# Side-chain requirements of a minibinder against acylphosphatase

The site considered here on acylphosphatase poses a problem of mixed chemistry. A glycine-containing loop leads into a helix bearing aromatic and aliphatic side chains, and the C-terminal segment lies alongside, with charged and hydrophobic residues next to one another. A binder has to cover the nonpolar parts of this surface while compensating any polar group that it deprives of water.

The target has the sequence: MEKQCSKFIVSGHVQGVGFCYHTSHQGLKLGLTGYAKNLNNGDVEVVACGTPERLEELYLWLQEGPKTASVRQVRRLSSELEHDYQGFEIL

The starting design is a helical minibinder of 70 residues: GFSEKEKKEILEEIREIAKETVKLYPNYSFERQLRFLIRIVINVFGSQLPPSLLQEFINKLDEILKEVRQ

Predicted starting complex, target first:
């Protein structure tokens, strides 16, 4: 099993509407670890680690997000260096 | 502001979130689960509620978490 990490920058109406909570829950359901963090510019930074297949599933889910959010764009950045997260935190 | 019915609905939603937190992180200490639950409540309700009402719910989280851990 090959583990890798990806970073996603999510823009839209995504802060204070439960986006980080639902992202953490979705990540854990997929067997991913990482975090979701509000950025000062109004975006959410999501780092997730796991198999490429599960990361792709998270990426697709992030395009819609929860009903309470309005996702405009999800930018997928180059793979991050592997890091050993204990769960899927909200920072 | 918010009616008693609306407050009750929010409390029910928070209770369900607390149940999920315990299920997802059964090995976290009480304090760690509580800290995580506080962050969730702020994340979910922080833009919807006046600060004083949000604080009222935050102040109840320890009791709610104790109930759902039983």
């Amino acid at each position: 099993m090959e583990k890798q990490c990806s970073k996603f920058i999510v823009s839209g109406h995504v802060q204070g509407v439960g986006f980080c909570y639902h992202t953490s829950h979705q990540g854990l359901k997929l067997g991913l670890t990482g975090y979701a963090k509000n950025l000062n510019n109004g975006d959410v930074e999501v780092v997730a680690c796991g198999t490429p297949e599960r990361l792709e599933e998270l990426y697709l889910w992030l395009q819609e997000g929860p009903k309470t959010a309005s996702v405009r764009q999800v930018r997928r950045l180059s793979s991050e260096l592997e890091h050993d997260y204990q769960g899927f935190e909200i920072l | 502001g918010f009616s008693e019915k609306e407050k009750k609905e929010i409390l029910e939603e928070i209770r369900e979130i607390a149940k999920e937190t315990v299920k997802l992180y059964p090995n976290y200490s009480f304090e760690r689960q509580l800290r995580f639950l506080i962050r969730i409540v702020i994340n979910v309700f922080g833009s919807q509620l006046p600060p004083s009402l949000l604080q009222e719910f935050i102040n109840k989280l320890d009791e709610i978490l104790k109930e759902v851990r039983q």

All structures and outcomes described here are computed predictions, and none has been tested in the laboratory. Each candidate carries one substitution in the binder and is compared with the incumbent, the best design up to that point.

## Helix 2 of the binder

The first candidate, Val44His, is less likely to bind than the starting design, by the model. It replaces a small, branched hydrocarbon in helix 2 with a larger, polar ring. Neither design can be placed reliably on the target, so contacts cannot explain the difference. Val44 is kept.

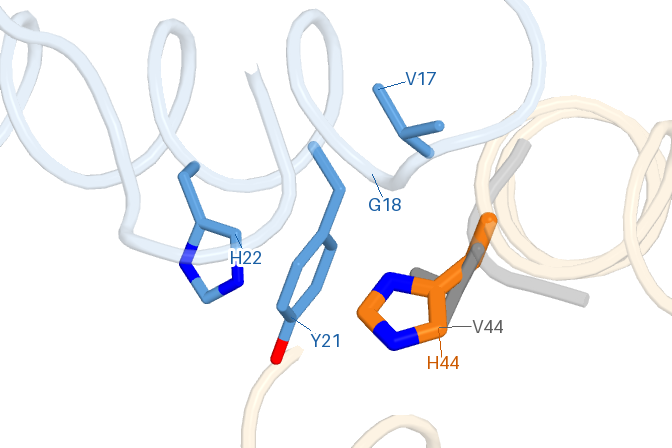
Val44His beside target Val17, Gly18, Tyr21 and His22, with the old side chain in gray, the new one in orange and target residues in blue. Throughout, dashed lines are the polar contacts of just the one model drawn; a bond that most other predictions lack is treated as absent in the text.

For Asn43Gln, at the adjacent position, the predicted effect is negative. The side chain keeps its amide but carries it one methylene farther from the helix. The binding mode is again uncertain before and after, which leaves the cause open, and the starting design remains the incumbent.

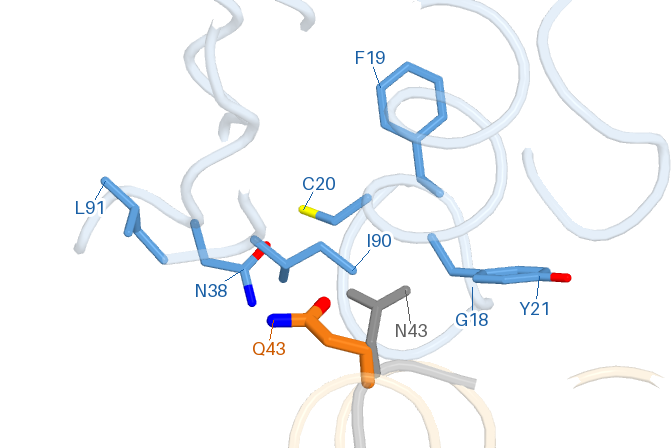
Asn43Gln with target residues Gly18 to Tyr21, Asn38, Ile90 and Leu91.

Phe36Gln is expected to give a far stronger binder and is carried forward. The binder now takes up a well-defined position, with its Gln36, in helix 2, resting against target Glu89. A flexible amide plausibly suits this charged residue and the nearby backbone better than a bulky phenyl ring, which offers no conventional hydrogen bonds. This is an inference, since the surroundings of Phe36 in the starting complex are uncertain.

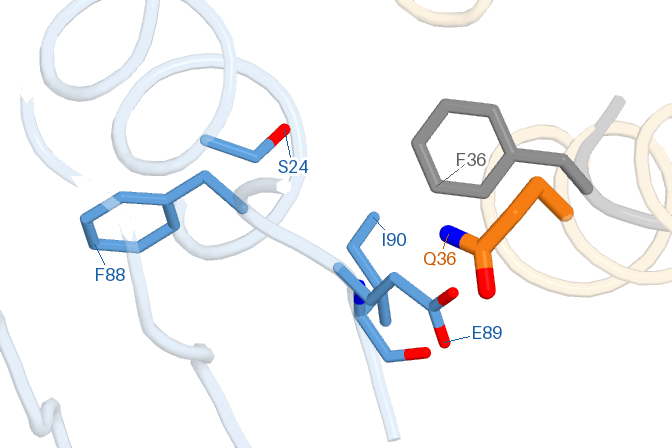
Phe36Gln with target Ser24, Phe88, Glu89 and Ile90.

## Helix 1 and the face of the target helix

The Glu20Phe candidate is expected to be a weaker binder than the new incumbent and is set aside. Binder Glu20, in helix 1, only grazes target Tyr21 and His25, and phenylalanine manages no more than a glancing contact with Tyr21. The substitution appears to trade a well-solvated carboxylate for a rigid hydrophobic ring that finds little surface to cover.

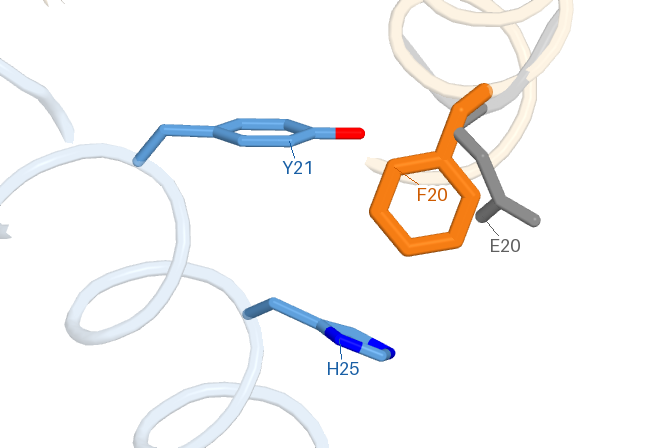
Glu20Phe with target Tyr21 and His25.

With Leu24Met, one turn along helix 1, the design is much more likely to bind, by the model, and becomes the incumbent. Binder Leu24 lies against target His25 and Leu28. Methionine preserves these contacts and extends them to target Tyr21 and Ser24. The two side chains are similar in volume, so the advantage probably lies in shape: a longer, unbranched chain can follow the target helix where the forked end of leucine stops short.

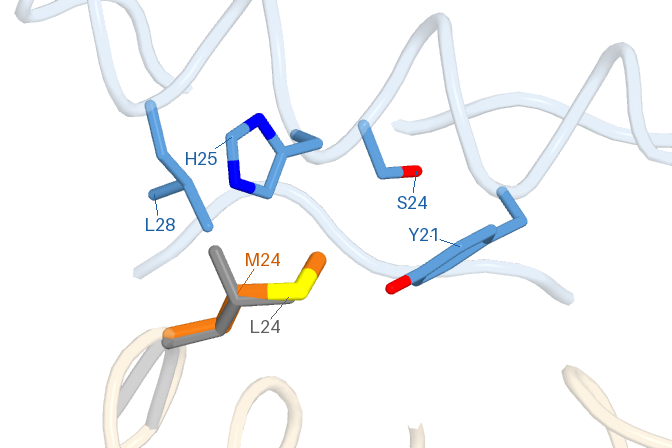
Leu24Met with target Tyr21, Ser24, His25 and Leu28.

## Along the target's C-terminal segment

Tyr25Asn has a strongly negative predicted effect and is not retained. From the loop after helix 1, binder Tyr25 packs against target Leu28, Phe88 and Glu89 and forms a hydrogen bond to the Phe88 backbone. Asparagine loses all of this and merely brushes target Gly87, while binder Met24 also loses contact with target Tyr21. Although asparagine can form hydrogen bonds, it seems to lack the reach and broad surface with which tyrosine bridges the target's helix and C-terminal segment.

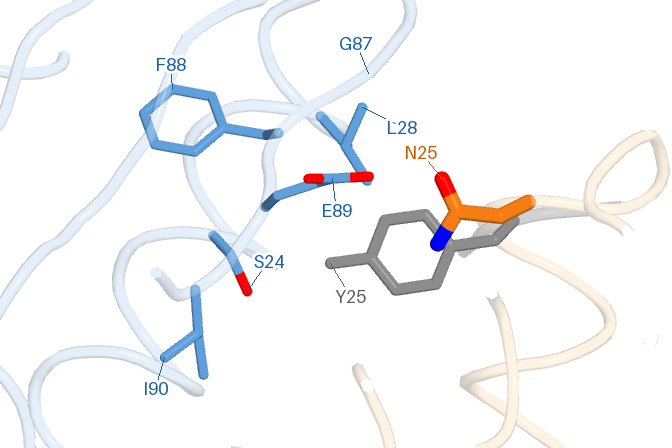
Tyr25Asn with target Ser24, Leu28 and Gly87 to Ile90.

Arg32Leu leaves predicted binding essentially unchanged, and the incumbent stands. Binder Arg32, early in helix 2, forms a salt bridge with target Glu89, whereas leucine makes no persistent contact with the target. In this candidate, however, binder Arg35 and Arg39 pair with Glu89 instead. These neighbours probably compensate for the loss, which illustrates how a salt bridge can be dispensable when other charges are within reach.

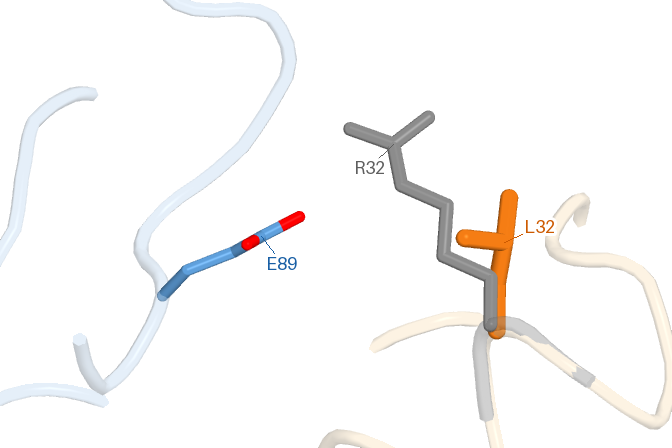
Arg32Leu with target Glu89.

## Where the target's loop enters its helix

Val44Asp makes the design far less likely to bind, by the model, so valine stays. Binder Val44 rests on target Tyr21, and aspartate exchanges that contact for a hydrogen bond to the backbone of target Gly18. Elsewhere, binder Glu20 gains packing against target Tyr21, and binder Gln48 bonds to the backbone of target Gly16. Binder Asn43, however, loses its main-chain hydrogen bonds with target Val17 and Gly18, along with its packing against Gly18. The new interactions apparently cannot repay the loss of a nonpolar contact and the disturbed backbone pairing.

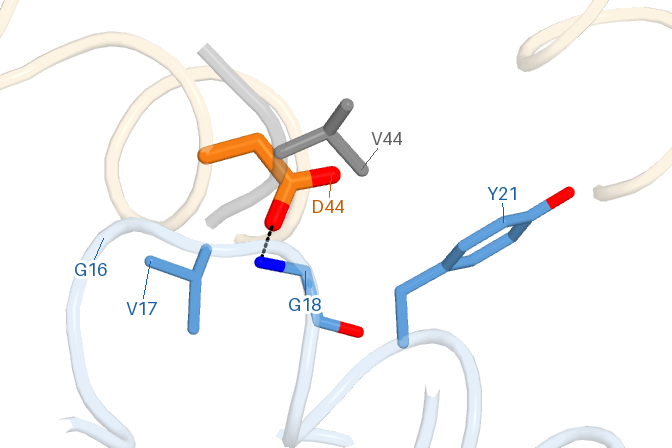
Val44Asp with target Gly16, Val17, Gly18 and Tyr21.

The predicted effect of Asn43Asp is positive, and this candidate becomes the incumbent. Both binder residues make the same contacts: main-chain hydrogen bonds with target Val17 and Gly18, further hydrogen bonds to the backbone of target Gly18, Phe19, Cys20 and Tyr21, and packing against Gly18 and Cys20.

The contacts alone therefore do not explain the gain, but charge may. Backbone NH groups at the start of a helix lack partners within that helix and often form a favorable site for an anion. Aspartate has nearly the shape of asparagine, but presents a negative charge and two accepting oxygens.

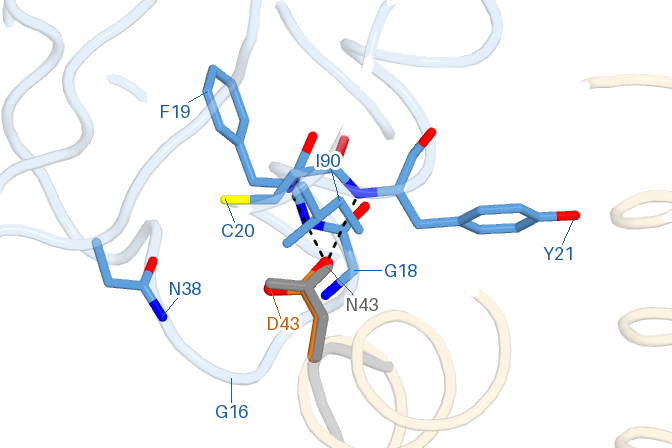
Asn43Asp with target Gly16, Gly18 to Tyr21, Asn38 and Ile90.

Asp43Val is expected to yield a much weaker binder and is rejected. Valine keeps a main-chain hydrogen bond with target Gly18 and touches target Ile90, but its hydrocarbon side chain cannot accept hydrogen bonds from the first turn of the target helix. Binder Ser47 also loses its main-chain bond with target Gly16, which suggests that position 43 helps to hold the neighbouring turn of helix 2 in place.

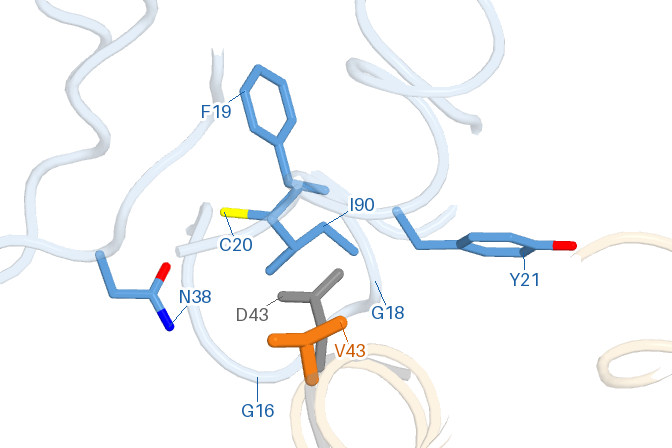
Asp43Val among target Gly16, Gly18 to Tyr21, Asn38 and Ile90.

The Asp43Ile candidate is also far less likely to bind, by the model, and aspartate is kept. Here the binder has no reliable placement, so no new contacts can be described. Like valine, isoleucine is nonpolar and branched close to the backbone, and it presumably leaves the same target NH groups without a partner.

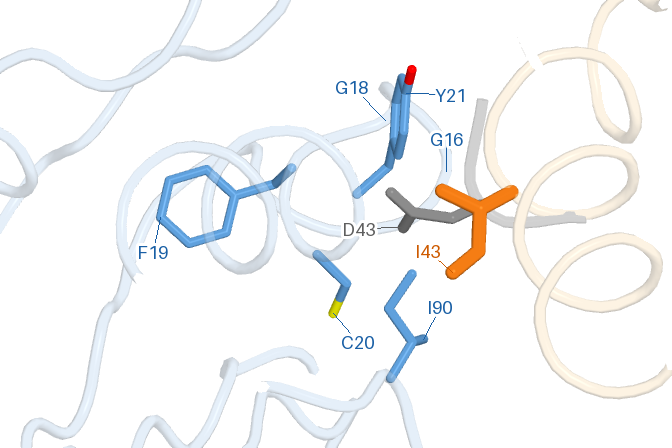
Asp43Ile with target Gly16, Gly18 to Tyr21 and Ile90.

For Asp43Glu the predicted effect is strongly negative, leaving the incumbent in place. Glutamate retains the main-chain bonds with target Val17 and Gly18, the bonds to the Phe19 and Cys20 backbone, and the packing against Cys20. Its side chain no longer bonds to the backbone of target Gly18 or Tyr21, and instead bonds to target Asn38 and touches Ile90. Binder Tyr25 meanwhile picks up packing against target Glu89. Charge alone thus seems insufficient: the extra methylene probably pushes the carboxylate out of register, a reading consistent with the earlier result for glutamine.

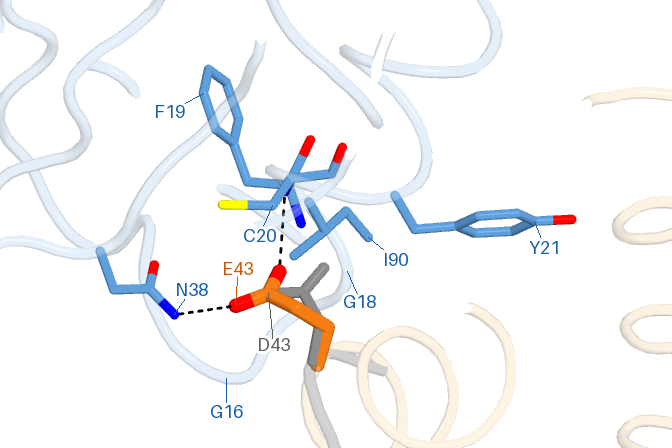
Asp43Glu beside target Gly16, Gly18 to Tyr21, Asn38 and Ile90.

## Around target Tyr21 and the rim of the site

The Ile40Thr candidate is about as likely to bind as the incumbent, by the model, and is not adopted. Binder Ile40, in helix 2, contacts target Tyr21 and Ile90, while the smaller threonine reaches only Tyr21. The Ile90 contact appears to be expendable here, perhaps because threonine preserves the β-branched shape of isoleucine.

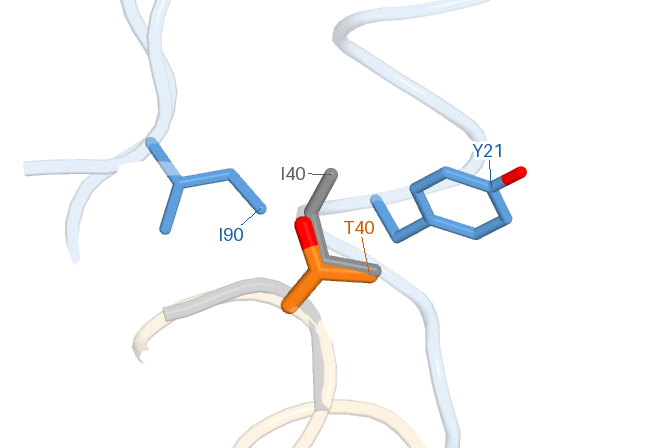
Ile40Thr with target Tyr21 and Ile90.

Ser47Ala is neutral in its predicted effect, so serine remains. Removing the hydroxyl from this helix 2 residue costs a hydrogen bond to the backbone of target Gly16, but alanine keeps both the main-chain bond and the packing with that glycine. The hydroxyl probably gains little by exchanging water for a protein partner.

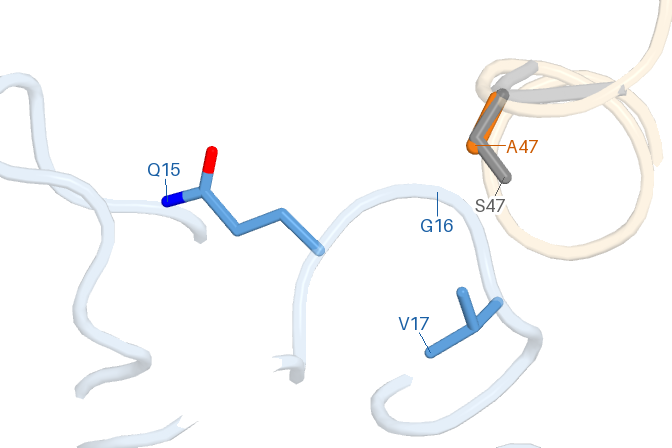
Ser47Ala with target Gln15, Gly16 and Val17.

With Glu20Met, the design is expected to bind about as well as before, and the incumbent is unchanged. In the incumbent as it now stands, binder Glu20 lies against target His25 and forms a hydrogen bond to it. Methionine gives up that bond and packs against both target Tyr21 and His25, while binder Asp43 loses its side-chain bond to target Gly18. Gains and losses appear to cancel. Flexibility may explain why methionine is tolerated where phenylalanine is not, although the two are tested in different incumbents.

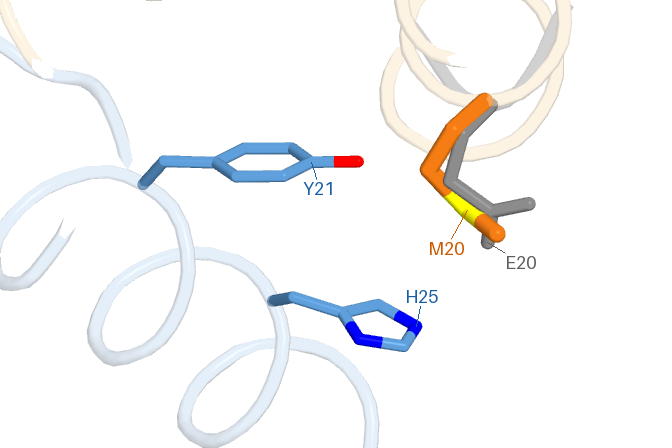
Glu20Met with target Tyr21 and His25.

Ile40Leu is expected to produce a far weaker binder and is discarded. Leucine touches target Tyr21 and Ile90 just as isoleucine does, so its own contacts do not account for the result. The differences lie elsewhere: binder Glu20 loses its packing against target His25, and binder Tyr25 loses target Leu28 while gaining Glu89. Moving the branch point outward by one carbon may shift helix 1 and the following loop relative to the target helix. That interpretation would also fit the tolerance of threonine.

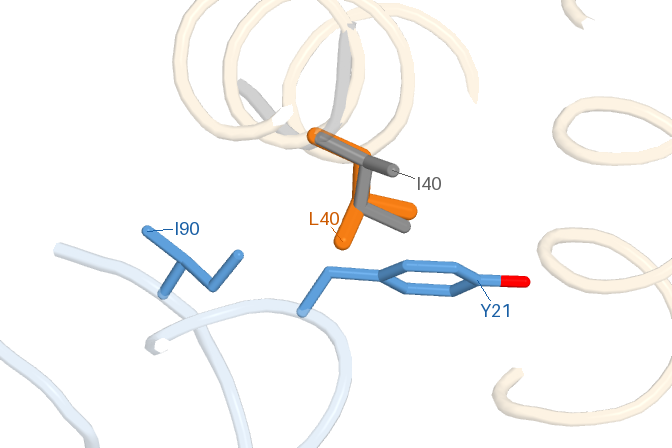
Ile40Leu with target Tyr21 and Ile90.

## The interface as a whole

The best design of the series is Phe36Gln + Leu24Met + Asn43Asp. It is expected to be a far stronger binder than the starting design, and its interface is modelled with confidence.

Its sequence is: GFSEKEKKEILEEIREIAKETVKMYPNYSFERQLRQLIRIVIDVFGSQLPPSLLQEFINKLDEILKEVRQ

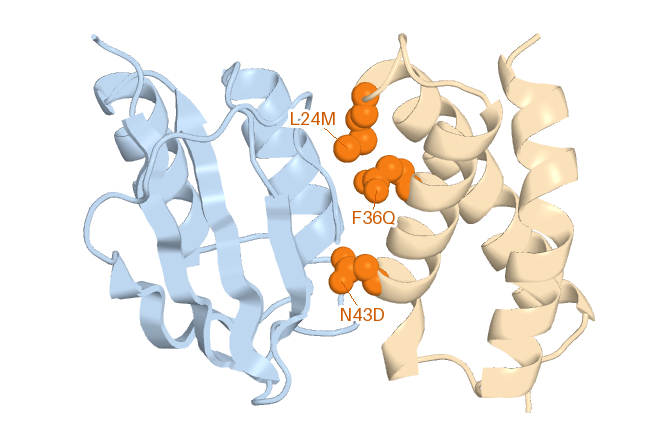
The final complex, with the target in pale blue, the binder in pale orange and the side chains introduced by Phe36Gln + Leu24Met + Asn43Asp as orange spheres.

The predictions favor a binder that places a short hydrogen-bond acceptor at the start of the target helix. Aspartate at binder position 43 serves best, followed by asparagine, with the main chain of binder residues 43 and 47 paired to the preceding target loop. Around this polar anchor they favor closely fitted packing from the binder: a flexible methionine at 24, a tyrosine at 25 spanning target Leu28 and Phe88, a β-branched residue at 40 and a small nonpolar valine at 44. At binder position 36 they prefer glutamine, which in the final complex joins binder Arg39 in bonding to the backbone of target Ile90.

Binder positions 20, 32 and 47 appear more permissive, accepting methionine, leucine and alanine respectively. The predictions argue against longer or nonpolar side chains at 43, histidine or aspartate at 44, phenylalanine at 20 or 36, the short asparagine at 25 and leucine at 40. On this surface, as modelled, a side chain of suitable charge or polarity also needs the appropriate length and branching.